Designing a minibinder against cytidylate kinase

The target is cytidylate kinase from Buchnera aphidicola.

Target sequence: MINKIPVITIDGPSGVGKSTLSKIISDKLNWSLLESGKIYRLVACLALKENISIIEKNIINLLNNLDDSLIKKKNINFFYNSRNINIISEISSQLSVYPRVRKILLKKQRLMRCLPGLIAEGRDMGTVVFPDAVLKFFLNADLKVRVKRRMLELKKNGYHANFQELFAQMKNRDERDQNRLISPLCAAKNAIILDSTNMSLLEVFGVLMKYIIKKIKI

Starting binder: QIDYLEQGADFFAKEVAKIGDDNEEGLKDAIKKLKKELEKSPDDEFLKFLVSIFEDFYKEMFEN

This is the structural model for those sequences.
């Protein structure tokens, strides 16, 4: 049998540490990294920068003219600041519910698959984008814990967030992600589900690497 | 490398139990302890790997 290029997916809501964990895992394995949320934020930034209204038709035109090399960059440069970071987050969430936008981005995300392997983090990586991934994780935690983790992540990158504002934003994003008709946020049937409410990210990393090493040892 | 991570699972549970996600000093202390142990056994590939992981976490959690 011919083995496909291995993909490991890490899905879950915002604030479960997907970005930190996926970056370290991909670096230690020397694998490519797909950060699905960054692609949506890139499209949101481009729409805002070009003053494109956020309707599906206009975003489809934007995507059809987009250079695929921008999506393949490991370090996607965002052209936003503390004033527009919330707007970009809201626009990216709006874009993520458009079925035709998701369909175009599906093809572009799948192009990231390359040797020696791919770490893909997002919300539908194991259910929709890479259903044939060799290993699938779904990370979760209580909303309050996720808000605190997201605040630390934003603070590290120089962005400031009020706890109550971020709590409301993340709650609304969870509802949108769970309720969308196309690619809802849910665990793949064969995913390893991990609730990290009472775990540090270092503890979560140890659990993930135990499964990963067992799987790719062969 | 795979053997190192399997050996490290119990070590992660013990050493990381006290390091919350906002506990920069706790992570610094853990790295310092691991490097001190590495000085005693400088060819220990397991200790080198642990230091590397903890340093990568420090970078991702607390550095720009």
């Amino acid at each position: 049998m011919i083995n496909k290029i291995p993909v490991i997916t890490i899905d879950g809501p915002s604030g479960v540490g997907k970005s930190t964990l996926s970056k370290i895992i991909s670096d230690k394995l020397n694998w490519s990294l797909l950060e699905s949320g960054k692609i949506y934020r890139l499209v949101a930034c481009l729409a805002l920068k070009e003053n494109i209204s956020i309707i599906e038709k206009n975003i489809i035109n934007l995507l059809n003219n987009l250079d695929d090399s921008l999506i393949k960059k490991k370090n996607i440069n965002f052209f936003y600041n503390s004033r527009n970071i919330n707007i970009i987050s809201e626009i990216s969430s709006q874009l993520s519910v458009y079925p035709r936008v998701r369909k175009i981005l599906l093809k572009k995300q799948r192009l990231m698959r390359c040797l020696p392997g791919l770490i893909a983090e997002g919300r539908d990586m194991g259910t929709v984008v890479f259903p044939d991934a060799v290993l699938k994780f779904f990370l979760n935690a209580d909303l309050k814990v996720r808000v605190k983790r997201r605040m630390l992540e934003l603070k590290k990158n120089g962005y400031h967030a009020n706890f109550q504002e971020l709590f409301a934003q993340m709650k609304n994003r969870d509802e949108r992600d769970q309720n969308r008709l196309i690619s809802p946020l849910c665990a793949a049937k064969n995913a390893i589900i991990l609730d990290s409410t009472n775990m540090s990210l270092l503890e979560v990393f140890g659990v993930l690497m135990k499964y990963i090493i067992k799987k790719i040892k062969i | 490398q795979i053997d190192y991570l399997e050996q490290g699972a119990d070590f992660f549970a013990k050493e990381v139990a006290k390091i919350g996600d906002d506990n920069e000093e706790g992570l610094k202390d853990a790295i310092k302890k691991l490097k001190k142990e590495l000085e005693k056994s400088p060819d220990d590939e397991f200790l080198k790997f642990l230091v590397s992981i903890f340093e990568d976490f420090y970078k991702e959690m607390f550095e720009n």

Every structure and binding outcome below is computed rather than measured.

The first mutant carries Q7K, I19L and E60D, which seem to hurt predicted binding severely. In the starting binder, I19 rests against target L202, while E60, in helix 3, lies against target K23 and I24 and forms a salt bridge with target K156. Q7 has no stable partner. Aspartate keeps the charge of glutamate but may lack its reach, although the mutant cannot be placed reliably and no substitution can be singled out.

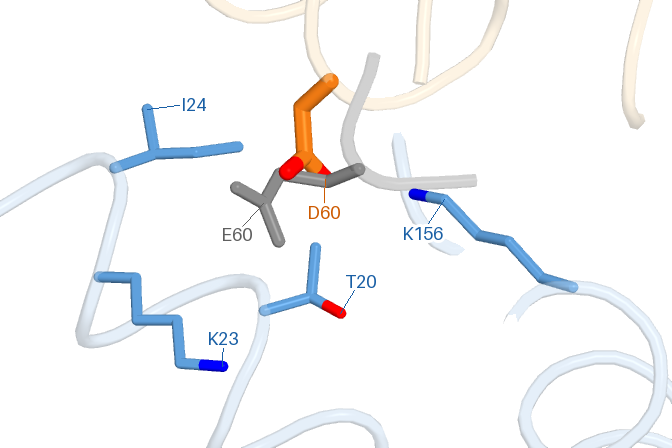
E60D beside target T20, K23, I24 and K156, with the old side chain gray, the new one orange and target residues blue. These views use one predicted model apiece and draw its polar contacts as dashes; a bond that most other predictions lack is treated as absent in the text.

Once D22W is introduced into the starting design, it becomes a far weaker binder in the prediction. D22 sits in the loop after helix 1, against target L152. With tryptophan there, no dependable binding mode emerges. The large ring may not fit, or the loop may need its small, charged residue.

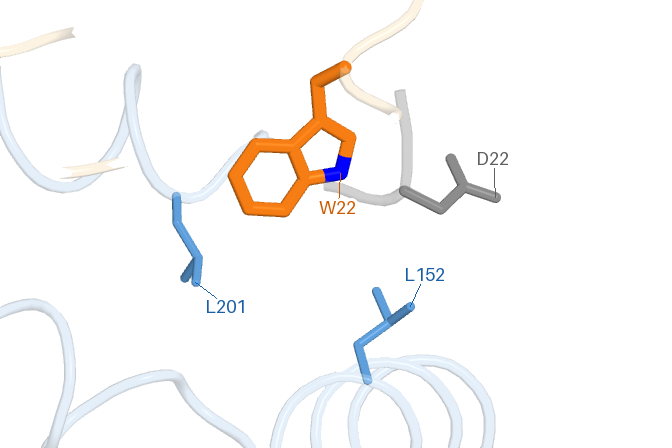
D22W, overlaid on the earlier pose, with target L152 and L201.

The modelled interaction of the mutant with D21E, I53E, E60Y and N64I loses much strength against the parent, meaning the best design so far. Its placement is uncertain. In the parent, D21 pairs with target R149, E60 pairs with target K156, and I53 sits against target K28 and F205, while N64 hardly participates. Removing a salt bridge and putting a charge beside an aromatic ring are both plausible costs.

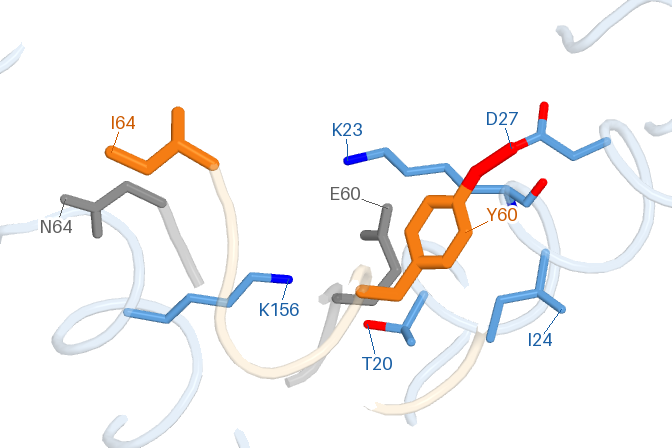
E60Y and N64I with target T20, K23, I24, D27 and K156.

Taken together, I19L, D22E, D29N and K33E appear to disfavor predicted binding strongly. I19 and D22 contact target L202 and L152 respectively, whereas D29 and K33, in helix 2, have no lasting contact. The mutant finds no trustworthy position, so the cause is unresolved. Even chemically conservative changes may disturb the shape of a loop.

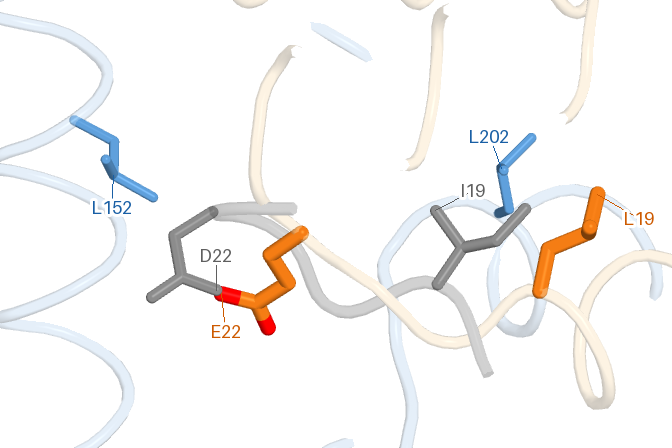
D22E and I19L, overlaid on the earlier pose, with target L152 and L202.

The combination A17K, I19Y and M61L seems to help predicted binding, and this mutant becomes the parent. In helix 1, A17 only grazes target E203, but the longer K17 lies against it and offers a complementary charge. Y19 gives up the contact with target L202, L61 stays peripheral, and binder F57 gains target L21. The lysine is an appealing explanation, but it is not tested alone.

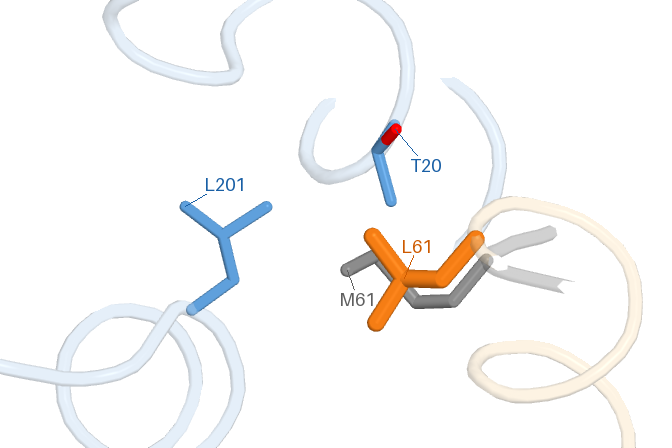
M61L with target T20 and L201.

With L61S introduced, the design becomes a much weaker binder in the model. L61 only brushes target K156 and L201, and S61 is similarly marginal near target T20, L152 and K156, so the contacts do not explain the loss. Leucine may support helix 3 or the binder's core in a way that small, polar serine cannot.

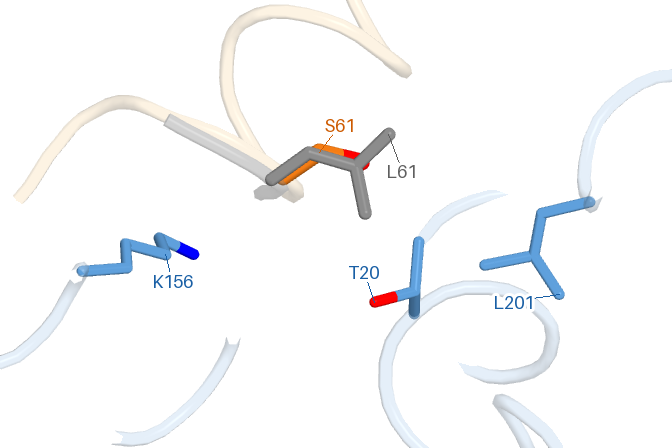
L61S with target T20, K156 and L201.

The interaction made by the K17L, F49L, K59R and E60D mutant is predicted to fall far below the parent's. There, K17 contacts target E203 and E60 forms a salt bridge with target K23, while F49 and K59 are at the fringe. No reliable complex emerges for the mutant. E60D again accompanies a loss, and again other substitutions could be responsible.

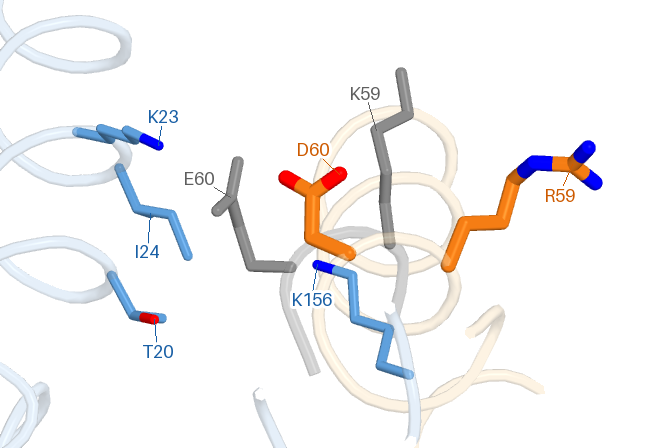
E60D and K59R, overlaid on the earlier pose, with target T20, K23, I24 and K156.

As a group, I2L, E6D, I53V and D56S appear to favor computed binding, and all are carried forward. In helix 3, V53 keeps target F205 but releases target K28. S56 stays against target I24 and trades a salt bridge to target K28 for a hydrogen bond. Neither L2 nor D6 holds a contact, so the salt bridge from E6 to target K217 seems dispensable. Smaller side chains may let helix 3 settle better, though the contacts show no clear cause.

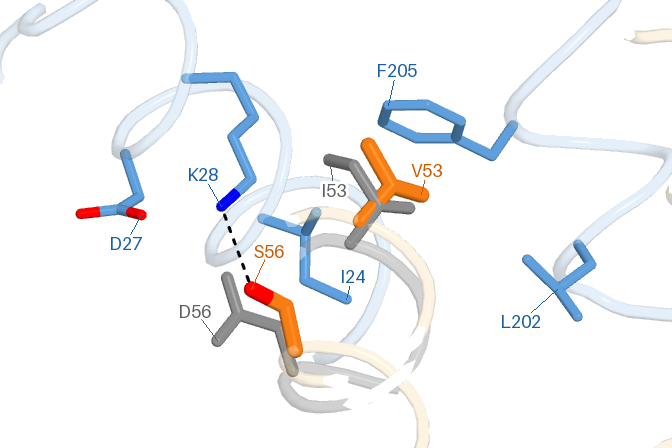
I53V and D56S with target I24, D27, K28, L202 and F205.

The substitutions L2F, L5S, D21I and F57L seem to hurt predicted binding greatly. In the parent, F57 reaches across target T20, L21, I24, L201, L202 and F205, a largely hydrophobic patch that leucine may fill poorly. D21 also hydrogen bonds to the backbone of target L201, which an isoleucine side chain cannot do. L2 and L5 have no consistent partners. The mutant's position is uncertain, leaving both explanations open.

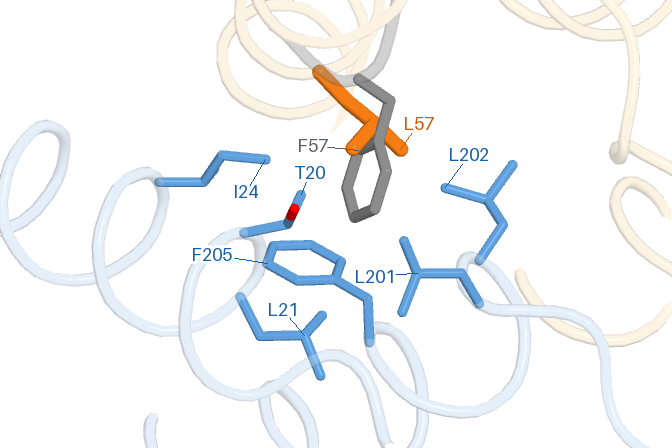
F57L with target T20, L21, I24, L201, L202 and F205.

Once G8Y, V16M and G20S are introduced, the binder is predicted to be neither appreciably tighter nor weaker, and the parent stays. M16 keeps valine's contact with target L202 but loses target E203. Neither Y8 nor S20 engages the target steadily, so the added bulk appears to buy no new interface.

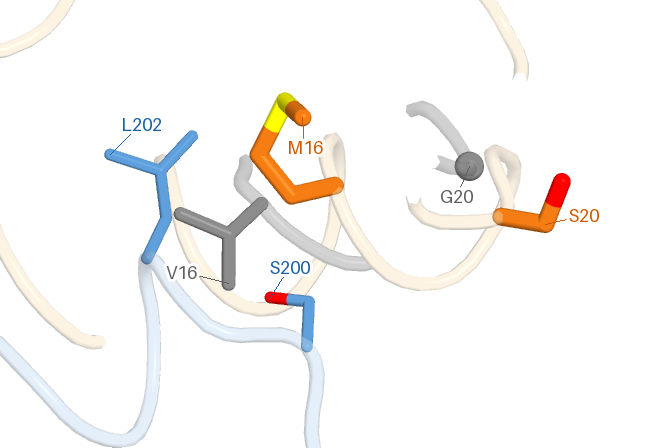
V16M and G20S, with the old binder overlaid on the new pose, beside target S200 and L202.

The modelled interaction of the F12L, A13V, G20S and F54Y mutant gains strength over the parent, which it replaces. Position 12 shifts from target F205 and G206 to target G206 and M209, and V13 reaches target G206 and K210, which alanine does not. S20 now makes a backbone hydrogen bond to target S200 and touches target E203, while Y54 keeps target L202. Binder A9 and D10 also engage target K210, the latter through a salt bridge, and D22 takes over target S200 as D21 lets go. This suggests a joint reseating of helix 1 and its loop.

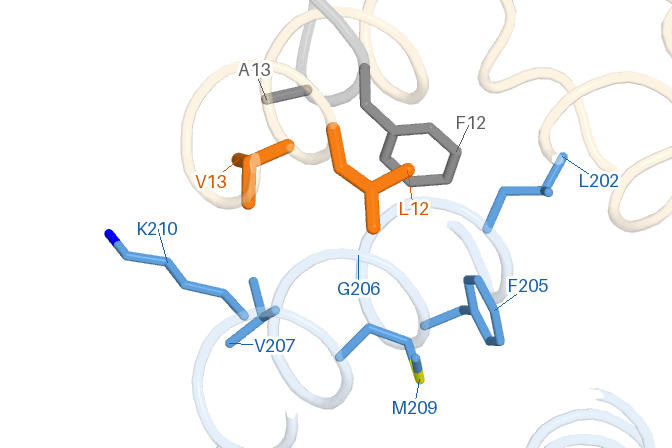
F12L and A13V with target L202, F205, G206, V207, M209 and K210.

Taken on its own, V16M appears to favor predicted binding, and it is kept. Valine touches only target L202, whereas the longer, flexible methionine also reaches target F205. Binder D22 and L27 gain target L202, though L12 loses target G206 and F49 loses target F205. The earlier mutant containing V16M brings no gain, perhaps because F12 still occupies target F205 there, or because its other substitutions mask the effect.

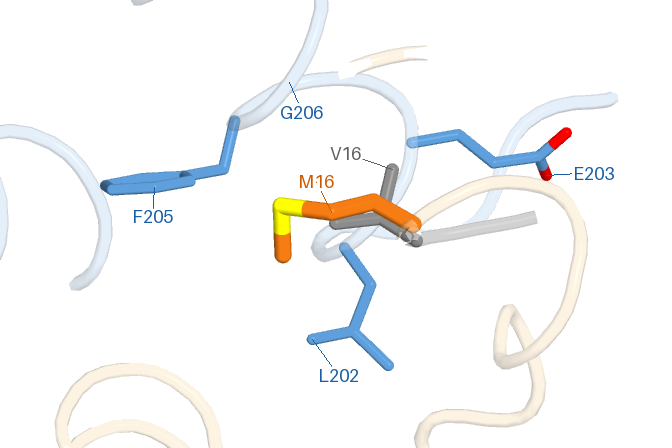
V16M with target L202, E203, F205 and G206.

The set L2F, S56E and L61N seems to hurt computed binding badly. In the parent, L2 touches target I218, S56 fits against target I24 while bonding to target K28, and L61 is marginal. The mutant has no credible placement. Glutamate may crowd position 56, and asparagine at 61 echoes the polar serine that is damaging by itself.

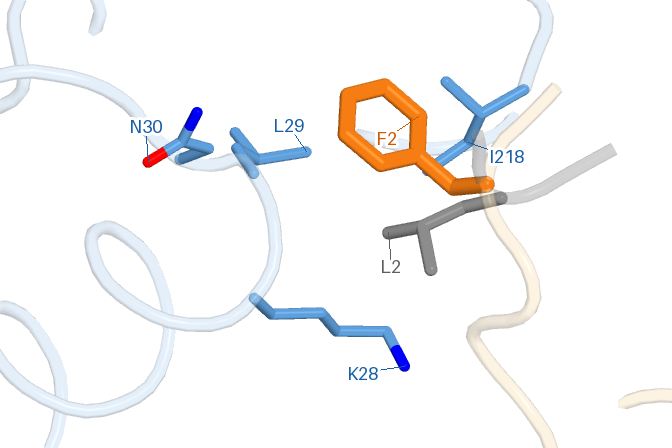
L2F with target K28, L29, N30 and I218.

After L12F, M16V, V53I and E60H, the design becomes a far weaker binder in the prediction. The first three restore starting residues: F12 returns to target F205, V16 falls short of it, and I53 has the same partners as V53. H60 touches target T20 and I24 but lacks the salt bridge to target K23 and the backbone hydrogen bond to target K156. Binder S20 and D22 lose their hydrogen bonds too, so the damage may be spread across several sites.

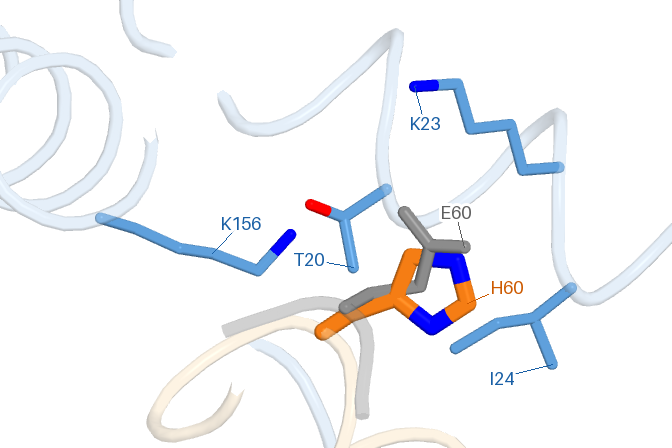
E60H with target T20, K23, I24 and K156.

The predicted interaction of the L50V mutant keeps about the strength of the parent, and the substitution is not retained. Neither side chain at this helix 3 position contacts the target consistently. Binder M16 picks up target G206, with no evident benefit.

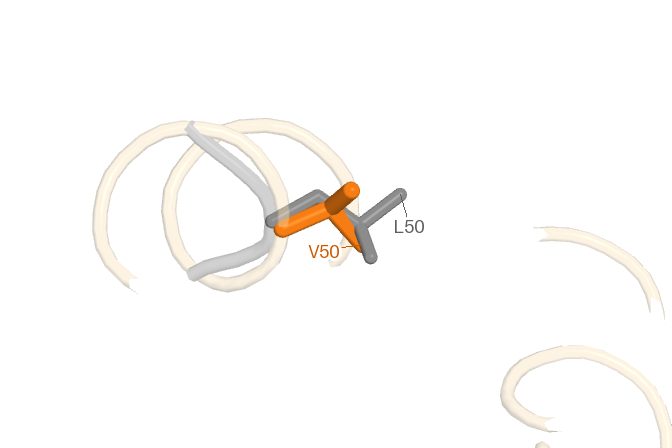
L50V, with no target residue near enough to draw.

Together, L5M, L27W, S52Q and K59Q appear to disfavor modelled binding heavily. M5 loosens the contact with target I213, and Q52 loses serine's hydrogen bond to target K28. W27 still touches target L202, and Q59 remains peripheral. The binder shifts, gaining contacts through D6 and A9 but pulling L12, V13 and M16 off target M209, K210 and F205 respectively. The bulky tryptophan could drive this movement, but it is not isolated.

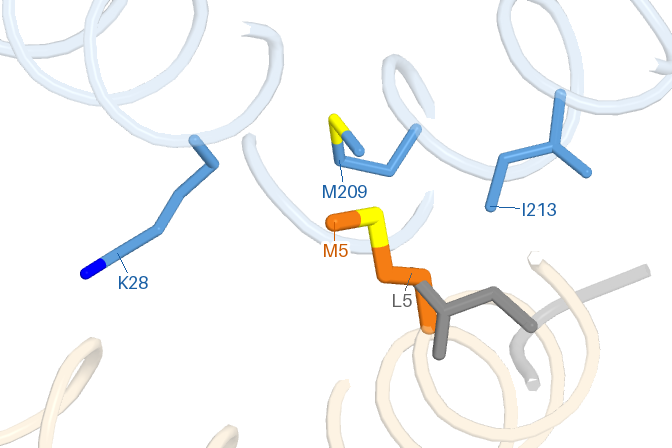
L5M with target K28, M209 and I213.

The substitutions F49E, E60Y and F62A seem to hurt predicted binding sharply. In the parent, F49 lies against target K28, E60 pairs with target K23, and F62 scarcely meets the target. The mutant cannot be positioned with confidence. Tyrosine removes the charge at 60, and losing two phenylalanines might also weaken the binder's fold.

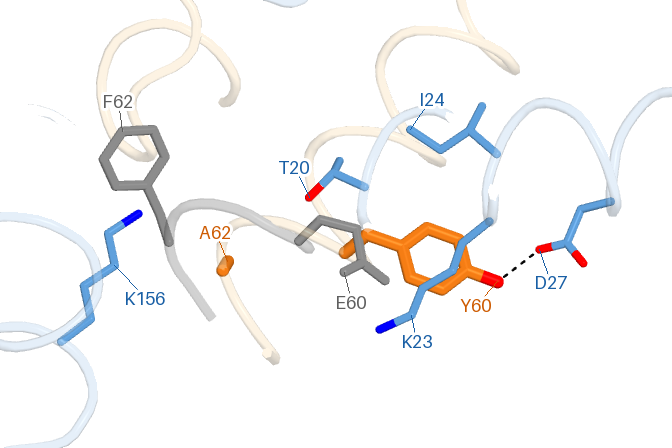
E60Y and F62A with target T20, K23, I24, D27 and K156.

The best design overall is the parent produced by the lone V16M substitution. It carries I2L, E6D, F12L, A13V, V16M, A17K, I19Y, G20S, I53V, F54Y, D56S and M61L. It is predicted to bind far better than the start, with a confidently modelled interface.

Final binder: QLDYLDQGADFLVKEMKKYSDDNEEGLKDAIKKLKKELEKSPDDEFLKFLVSVYESFYKELFEN

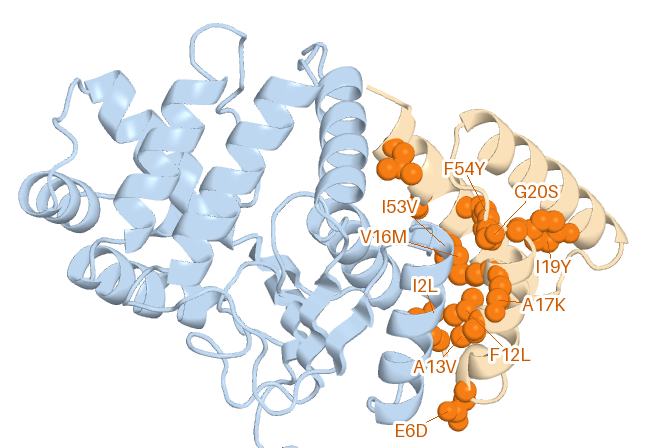
The whole final complex, with the target pale blue, the binder pale orange and side chains that differ from the start as orange spheres.

The predictions favor a binder that covers the hydrophobic surface around target I24, L202 and F205. Binder F57 lies at its center, supported by a compact V53, an aromatic Y54 and L27. Along helix 1, they favor aliphatic residues at 12 and 13 and, in that setting, methionine at 16, the only gain traced to a single substitution.

Around this core, the favored design has serines at 52 and 56 for target K28, an acid at 10 for target K210, and glutamate at 60 for target K23 and K156. The small loop residues S20 and D22 hydrogen bond to target S200 and L201.

The predictions argue most directly against tryptophan at 22 and serine at 61, where a hydrophobic residue seems preferred despite little target contact. Every mutant that replaces E60 fares far worse, as do those that shrink F57, put a charge at 53 or enlarge L27, but these changes always come with others, so they are cautions rather than separately established effects.